# Mutating a minibinder against epoxide hydrolase EphG

The target was epoxide hydrolase EphG from Mycobacteriales: MTSQTPIDIVTEFLDDLARGNVAAALDDLDEHIAYTNVSTPTVHGKRKVAKIFGGMDKLSWAGFNYRMVNVSSDGPVVLTERVDELRMGPVVMQFWVCGRFEVAEGRITVWRDYFDYFDMAKGLIRGLLAAVIPAVQKPLPAKAVAG

The starting minibinder was: GLTSKEALKIMKAALKAAKELKKKNKGKPNPAAQRFVVFLFLIARQYYAASDDGDEEDDEEFDEVLDELEEVYKDQ

In silico complex, binder last:
Amino acid sequence: MTSQTPIDIVTEFLDDLARGNVAAALDDLDEHIAYTNVSTPTVHGKRKVAKIFGGMDKLSWAGFNYRMVNVSSDGPVVLTERVDELRMGPVVMQFWVCGRFEVAEGRITVWRDYFDYFDMAKGLIRGLLAAVIPAVQKPLPAKAVAG
Amino acid sequence: GLTSKEALKIMKAALKAAKELKKKNKGKPNPAAQRFVVFLFLIARQYYAASDDGDEEDDEEFDEVLDELEEVYKDQ
Repeated sequence: MTSQTPIDIVTEFLDDLARGNVAAALDDLDEHIAYTNVSTPTVHGKRKVAKIFGGMDKLSWAGFNYRMVNVSSDGPVVLTERVDELRMGPVVMQFWVCGRFEVAEGRITVWRDYFDYFDMAKGLIRGLLAAVIPAVQKPLPAKAVAG
Repeated sequence: GLTSKEALKIMKAALKAAKELKKKNKGKPNPAAQRFVVFLFLIARQYYAASDDGDEEDDEEFDEVLDELEEVYKDQ
């Protein structure tokens, strides 16, 4: 008898999301899944999680990918260290994620990701600082270049 | 928590910002500003999905926001 390990189930779920196969990914989730991106509230139930990922299917400019850096398990609990990638048109954002999953009866019952929201937004912060810092420290050179 | 209507207001604000940034940058969004708008939208979407008080009209507005956001970024 062949059975999937908790690691196999989690990996296939992430791979299905990365392929854009949302229907297959949702099949890996328990009906009562608890999905959390830490600092925001937990989403309870597969139907509500489907709103998040079904919306991703609608957005042709958006995609998900990931690279598994480390994975381990202790019984039904799977811990992942990943670099996730969100694509939004020509913009690709990569960020570190540690994710905790629980698997029961071949389905994911808990999915909790930890990542730094400031790291995801720091491009904006850096742009704002550059605009303020050059203006405070010295005037920009007036430059006009005739063609 | 946010209610469904409050989360939708934030999602709509993010959509409006996306439209204005695209227009300001001659049809091509600034990457740093786009990242911020998308983060705000993703956070609000998480709150909407976590809320239990949305009705059918709220769900329709949610889908409309997604459709309009698709129109903003589909050529990116």

Every structure and binding outcome here came from computed models of the complex, and none was measured.

## D63Q

With D63Q, the binder was predicted to hold the target about as strongly as its parent, the starting design. Neither aspartate nor glutamine at this helix 3 position made steady contact with EphG, which may be why losing the charge mattered little. The mutation was not kept.

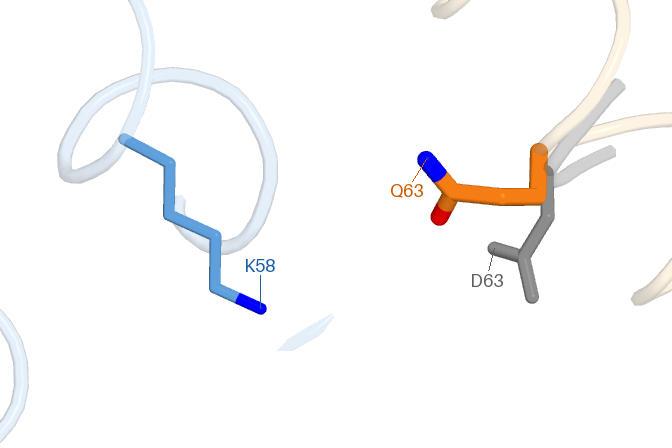
D63Q with target Lys58, showing the old side chain in gray, the new one in orange and the target residue in blue. Only one of the repeated predictions is pictured each time, with dashes for its possible hydrogen bonds; the text counts only contacts that most of the models share.

## K74T

The K74T variant was expected to bind about as well as the parent. Binder Lys74 had only grazed target Ser60, whereas threonine rested against target Trp61. Binder Glu70 lost its hydrogen bonds to that tryptophan and the target's Ser60 backbone, perhaps cancelling any benefit. Lysine stayed.

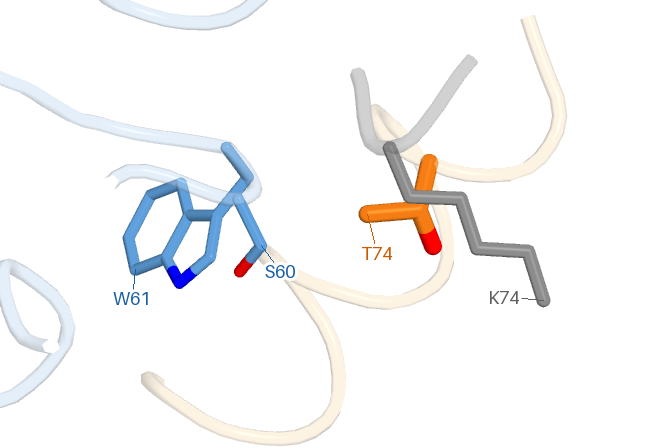
K74T alongside target Ser60 and Trp61.

## I43W

I'd call I43W neutral for predicted binding. In helix 2, binder Ile43 had brushed target Thr40 and Tyr117, but the larger tryptophan found no steady partner. Binder Val38 picked up target Trp61 while binder Phe36 lost target Leu124, apparently an even trade. The parent was unchanged.

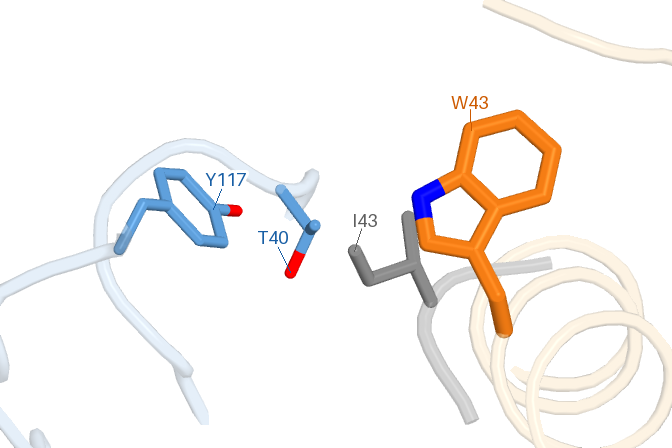
I43W with target Thr40 and Tyr117.

## R45I/A50V/L66P

Next to the parent, R45I/A50V/L66P was predicted to bind far worse. Binder Arg45 had touched target Ile52 and hydrogen-bonded to its backbone, while binder Ala50 sat against target Pro41 and Val43. The variant could not be placed reliably, so its contacts were unknown. Proline lacks the backbone NH that a helix relies on, making binder Pro66 in helix 3 a suspect, though an unproven one.

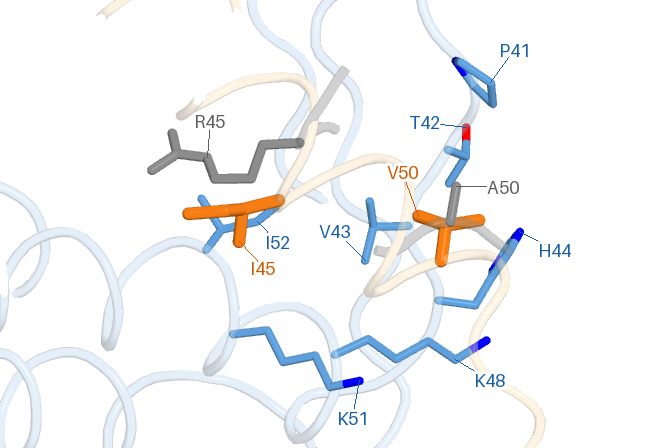
A50V and R45I, overlaid on the parent's pose, with target residues including Pro41, Val43 and Ile52.

## L66P/E70D

Mutating the binder by L66P/E70D was expected to weaken binding greatly. Binder Leu66 had only skimmed target Gly55 and Leu59, but binder Glu70 had hydrogen-bonded to target Ser60 and Trp61. No trustworthy pose emerged. Proline may have distorted helix 3, the shorter aspartate may have fallen short of those partners, or both.

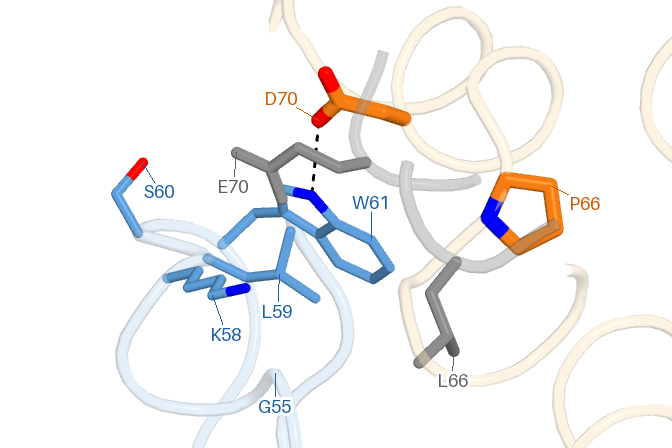
E70D and L66P with target Gly55, Lys58, Leu59, Ser60 and Trp61.

## R45M/A49M

The R45M/A49M variant was predicted to bind more avidly than the parent. In helix 2, binder Met45 exchanged arginine's contacts with target Ile52 for packing against target Met56. Binder Met49 kept alanine's partners, target Val43 and Ile52, and added Lys48 and Lys51. Binder Leu42 also reached target Met56.

Flexible, nonpolar methionine plausibly suited this greasy stretch of target helix, although neither mutation was tested alone. The variant became the new parent.

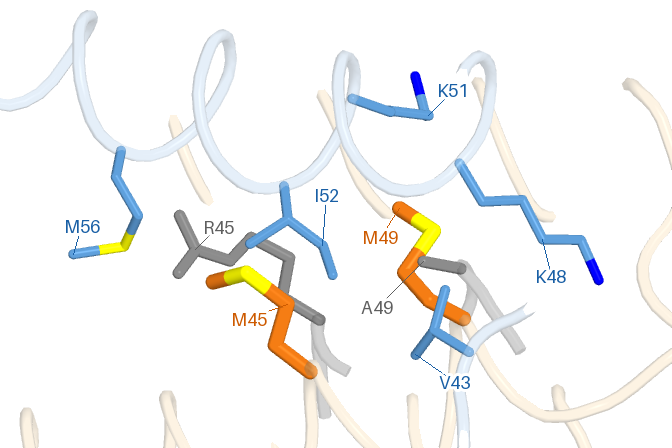
A49M and R45M with target Val43, Lys48, Lys51, Ile52 and Met56.

## A50S

On the predictions, I'd call A50S a loser for binding. Binder Ala50 had leaned on target Pro41, and serine touched both that residue and target Val43. The added contact did not help, possibly because a hydroxyl is costly to bury against nonpolar side chains without a hydrogen bond. Alanine stayed.

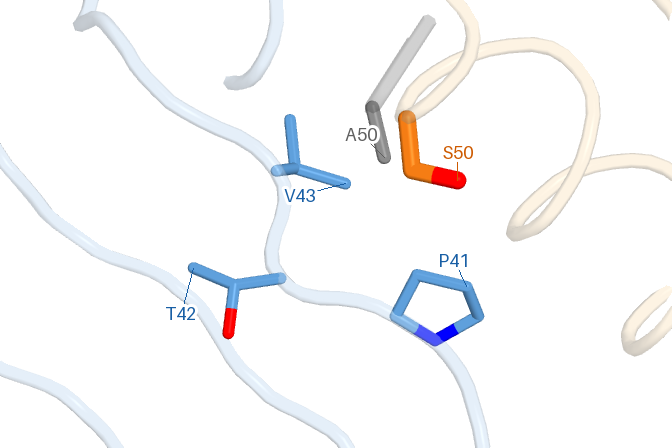
A50S beside target Pro41, Thr42 and Val43.

## N25G/D63Y

Compared with the parent, N25G/D63Y bound far worse in the models. Binder position 25, in a loop, had no steady target contact either way. In this parent, binder Asp63 formed a salt bridge with target Lys51, which tyrosine merely grazed. Binder Leu42 and Met45 also came off target Met56. These losses could explain the drop, though glycine's flexibility may have contributed.

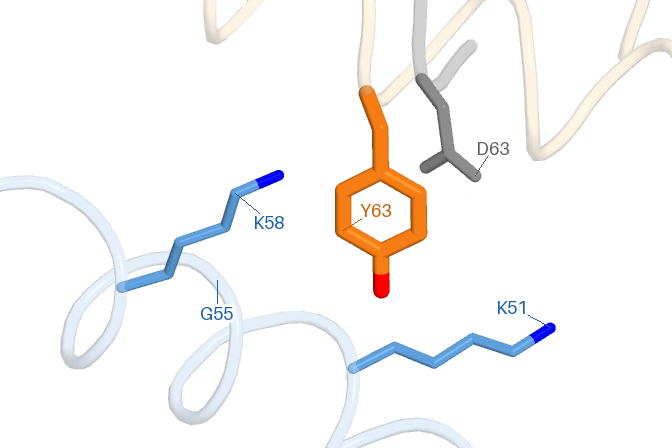
D63Y with target Lys51, Gly55 and Lys58.

## R35Y/L66D

Given R35Y/L66D, the binder was predicted to attach much less strongly. Binder Arg35, in helix 2, had lain against target Met88, Val91 and Met93, and tyrosine kept only Met88. Binder Leu66 had covered target Gly55 and Leu59, whereas aspartate hardly reached Gly55. Both sites lost nonpolar packing, and a carboxylate was probably ill suited to leucine's old surroundings.

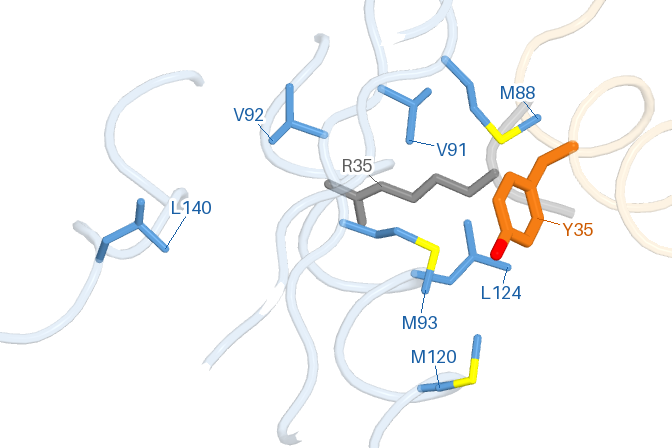
R35Y with target residues including Met88, Val91 and Met93.

## L21M/Q76V

The L21M/Q76V variant was expected to bind less avidly than the parent. Binder position 21, in helix 1, made no lasting target contact before or after. The binder's terminal Gln76 had rested on the target loop at Gly89 and Pro90, and valine let go of it. That was the visible loss, but an effect within the binder from methionine remained possible.

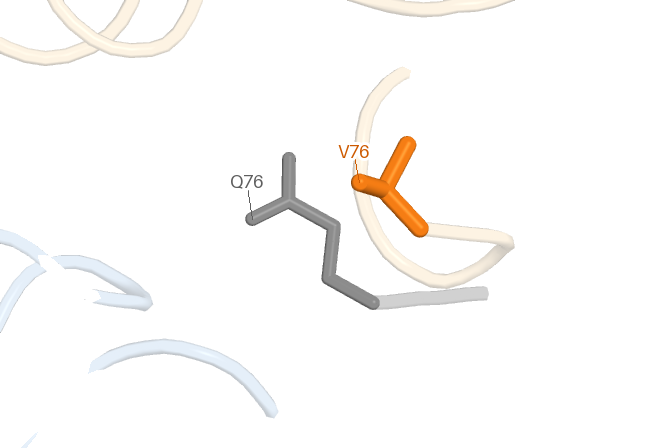
Q76V, with the parent overlaid on the variant's pose and no target residue close enough to draw.

## Q34F/L42V/Q76L

I'd rate Q34F/L42V/Q76L a heavy loser for predicted binding. In the parent, binder Gln34 lightly touched target Trp61, Met88 and Gly89, binder Leu42 met target Met56, and binder Gln76 met target Gly89 and Pro90. The variant had no dependable binding pose. Valine may have been too short to replace leucine, but the effects could not be separated.

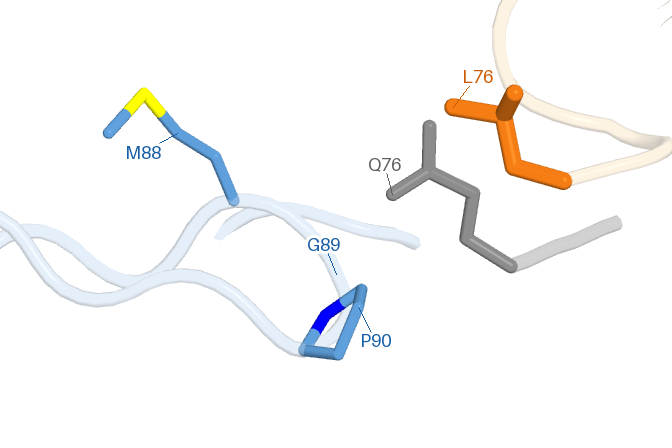
Q76L, overlaid on the parent's pose, with target Met88, Gly89 and Pro90.

## Q46V

Beside the parent, Q46V was computed to bind far worse. Binder Gln46, in helix 2, had hydrogen-bonded to target Asn37 and the backbone of target Pro41 while resting against target Thr40. With valine, the complex could not be modelled with confidence. Valine's side chain cannot form hydrogen bonds, which suggested that these polar contacts helped anchor the binder.

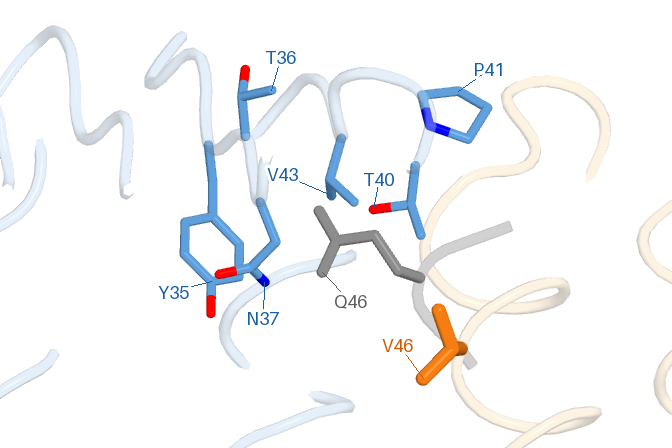
Q46V with target residues including Asn37, Thr40 and Pro41.

## Q34M/A50G/E70V

With Q34M/A50G/E70V, the binder was expected to hold on far less strongly. The models gave no convincing placement. Valine could not have reproduced the side-chain hydrogen bonds from binder Glu70 to target Ser60 and Trp61. Glycine removed the methyl group that binder Ala50 set against target Pro41, and may have loosened helix 2. Either could have hurt, as could replacing binder Gln34.

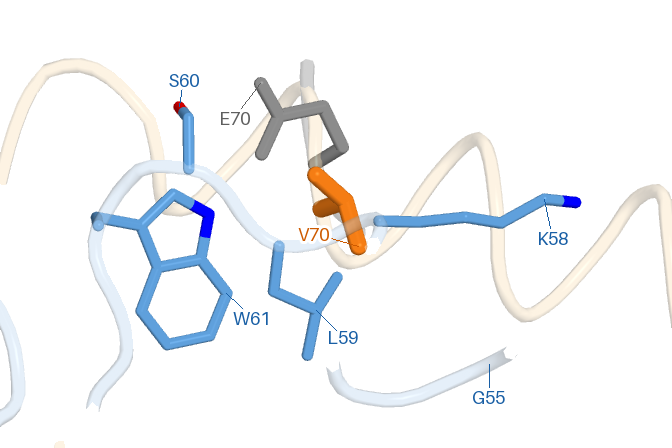
E70V, overlaid on the parent's pose, with target residues including Leu59, Ser60 and Trp61.

## Q46N

The Q46N variant was predicted to bind more avidly than the parent. Binder Asn46 preserved glutamine's hydrogen bonds to target Asn37 and the Pro41 backbone, and added one to target Thr40. Nearby, binder Ala50 regained contact with target Val43. Asparagine carries the same amide on a shorter stalk, which apparently fitted this polar site better. Q46N was carried forward alongside R45M/A49M.

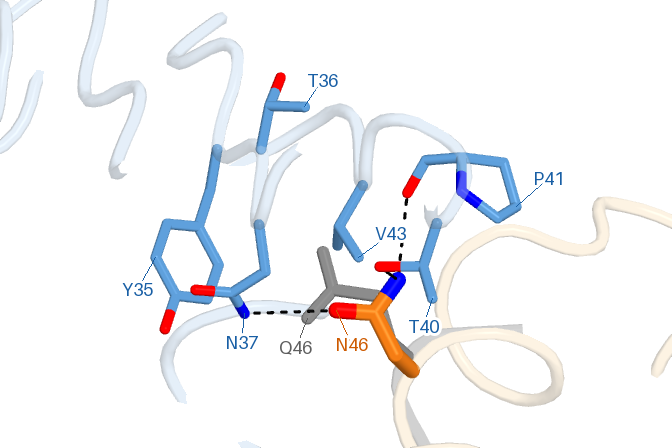
Q46N with target residues including Asn37, Thr40, Pro41 and Val43.

## R35P/M49A/F62Y

I'd call R35P/M49A/F62Y a winner for predicted binding. Binder Pro35 traded arginine's contact with target Met93 for target Met88, Val91 and Leu124. It sat near the start of helix 2, where proline is usually easier to accommodate. Binder Tyr62 kept phenylalanine's packing against target Lys51 and added a hydrogen bond to its backbone.

Back at alanine, binder position 49 lost target Lys51 and a backbone hydrogen bond to target Lys48, but touched target Val43, Lys48 and Ile52. No single mutation could be credited, and all three passed into the new parent.

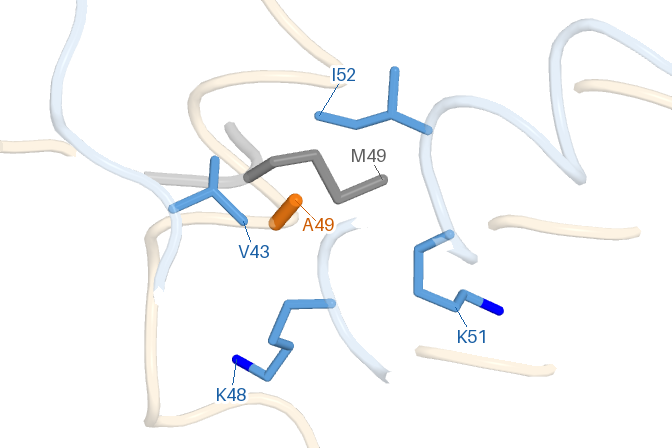
M49A with target Val43, Lys48, Lys51 and Ile52.

## A50K

Against this parent, A50K was predicted to bind far worse. Binder Lys50 kept alanine's contact with target Pro41 but lost target Val43, and binder Asn46 lost its hydrogen bonds to target Asn37 and Thr40. The long, charged side chain seemed to disturb the anchor one helical turn away. New salt bridges elsewhere did not make up for it.

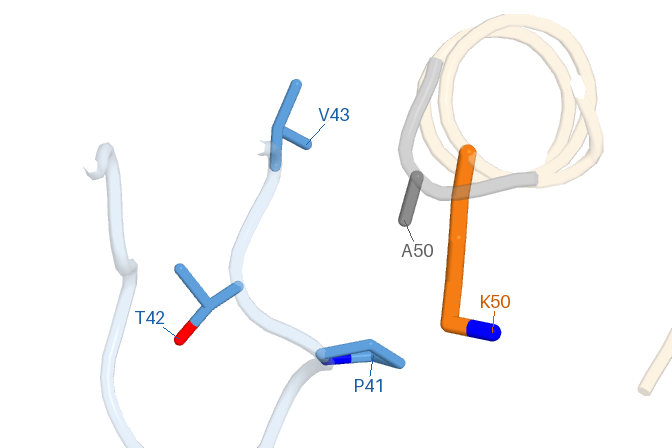
A50K beside target Pro41, Thr42 and Val43.

## P35R/A50S/Q76N

Once mutated by P35R/A50S/Q76N, the binder was expected to bind less strongly. Binder Arg35 still reached target Met88 and Leu124, swapping Val91 for Met93 and Leu140. Binder Ser50 kept alanine's partners, and binder Asn76 settled against target Pro90. However, binder Pro31 and Gln34 lost target Pro90 and Trp61, respectively. These mixed changes gave no clear explanation, though A50S had already hurt on its own.

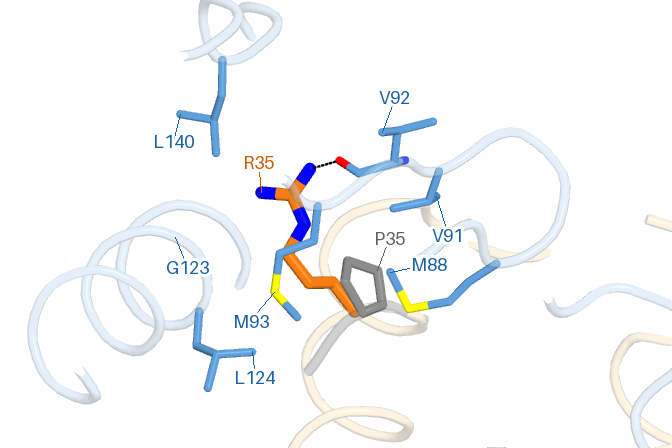
P35R, with the parent overlaid on the variant's pose, among target residues including Met88, Val91, Met93 and Leu124.

## D63Q/Q76F

The D63Q/Q76F variant was predicted to bind less avidly than the parent. Binder Gln63 replaced aspartate's salt bridge to target Lys51 with a hydrogen bond to target Lys58. Binder Phe76 made fuller contact with target Gly89 and Pro90, but binder Met45 lost target Met56. D63Q had been neutral when there was no salt bridge to lose, so its cost may have depended on the parent, or the phenylalanine may have been responsible.

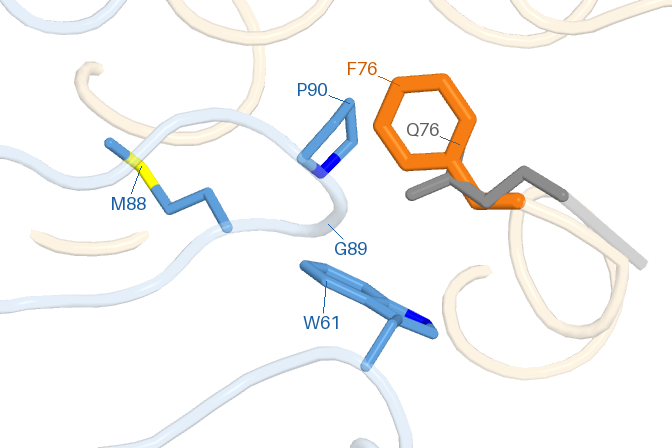
Q76F with target Trp61, Met88, Gly89 and Pro90.

## A32L/M45R/D63A

I'd judge A32L/M45R/D63A a big loser for modelled binding. Binder position 32, in a loop, only brushed target Leu128 either way. Binder Arg45 recovered its hydrogen bond to the target's Ile52 backbone but gave up methionine's contacts with target Gly55 and Met56. Binder Ala63 lost the salt bridge to target Lys51. Both losses plausibly contributed, and the parent stood.

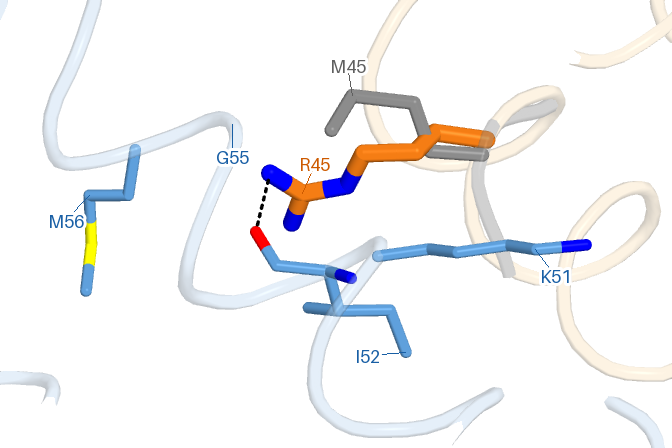
M45R with target Lys51, Ile52, Gly55 and Met56.

## The resulting design and what EphG wants

The best design carried R35P/R45M/Q46N/F62Y and was predicted to bind far better than the start, with a confidently modelled interface.

Its sequence was: GLTSKEALKIMKAALKAAKELKKKNKGKPNPAAQPFVVFLFLIAMNYYAASDDGDEEDDEEYDEVLDELEEVYKDQ

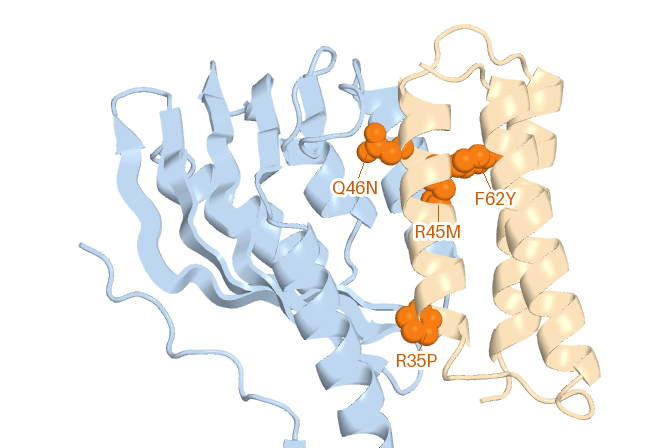
The whole final complex, with EphG in pale blue, the binder in pale orange and side chains that differ from the start as orange spheres.

On binder helix 2, the predictions favored a short amide at position 46, hydrogen-bonding to target Asn37, Thr40 and the Pro41 backbone. They also favored small, nonpolar alanine at binder position 50, against target Pro41 and Val43. Single mutations supported both preferences.

Less directly, combined mutations pointed to nonpolar packing along the same helix: binder Met45 and Leu42 on target Met56, and binder Pro35 on target Met88, Val91 and Leu124. Alanine sufficed at binder position 49.

On helix 3, the favored design set binder Tyr62 and acidic Asp63 against target Lys51, and binder Leu66 against target Gly55. Binder Glu70 hydrogen-bonded to target Ser60 and Trp61, with binder Leu69 and Tyr73 packed around that tryptophan.

The predictions argued most clearly against valine at binder position 46 and serine or lysine at 50. They also disfavored variants with proline or aspartate at binder position 66, or with replacements for binder Glu70 or Gln76, although those changes were only ever tried alongside others.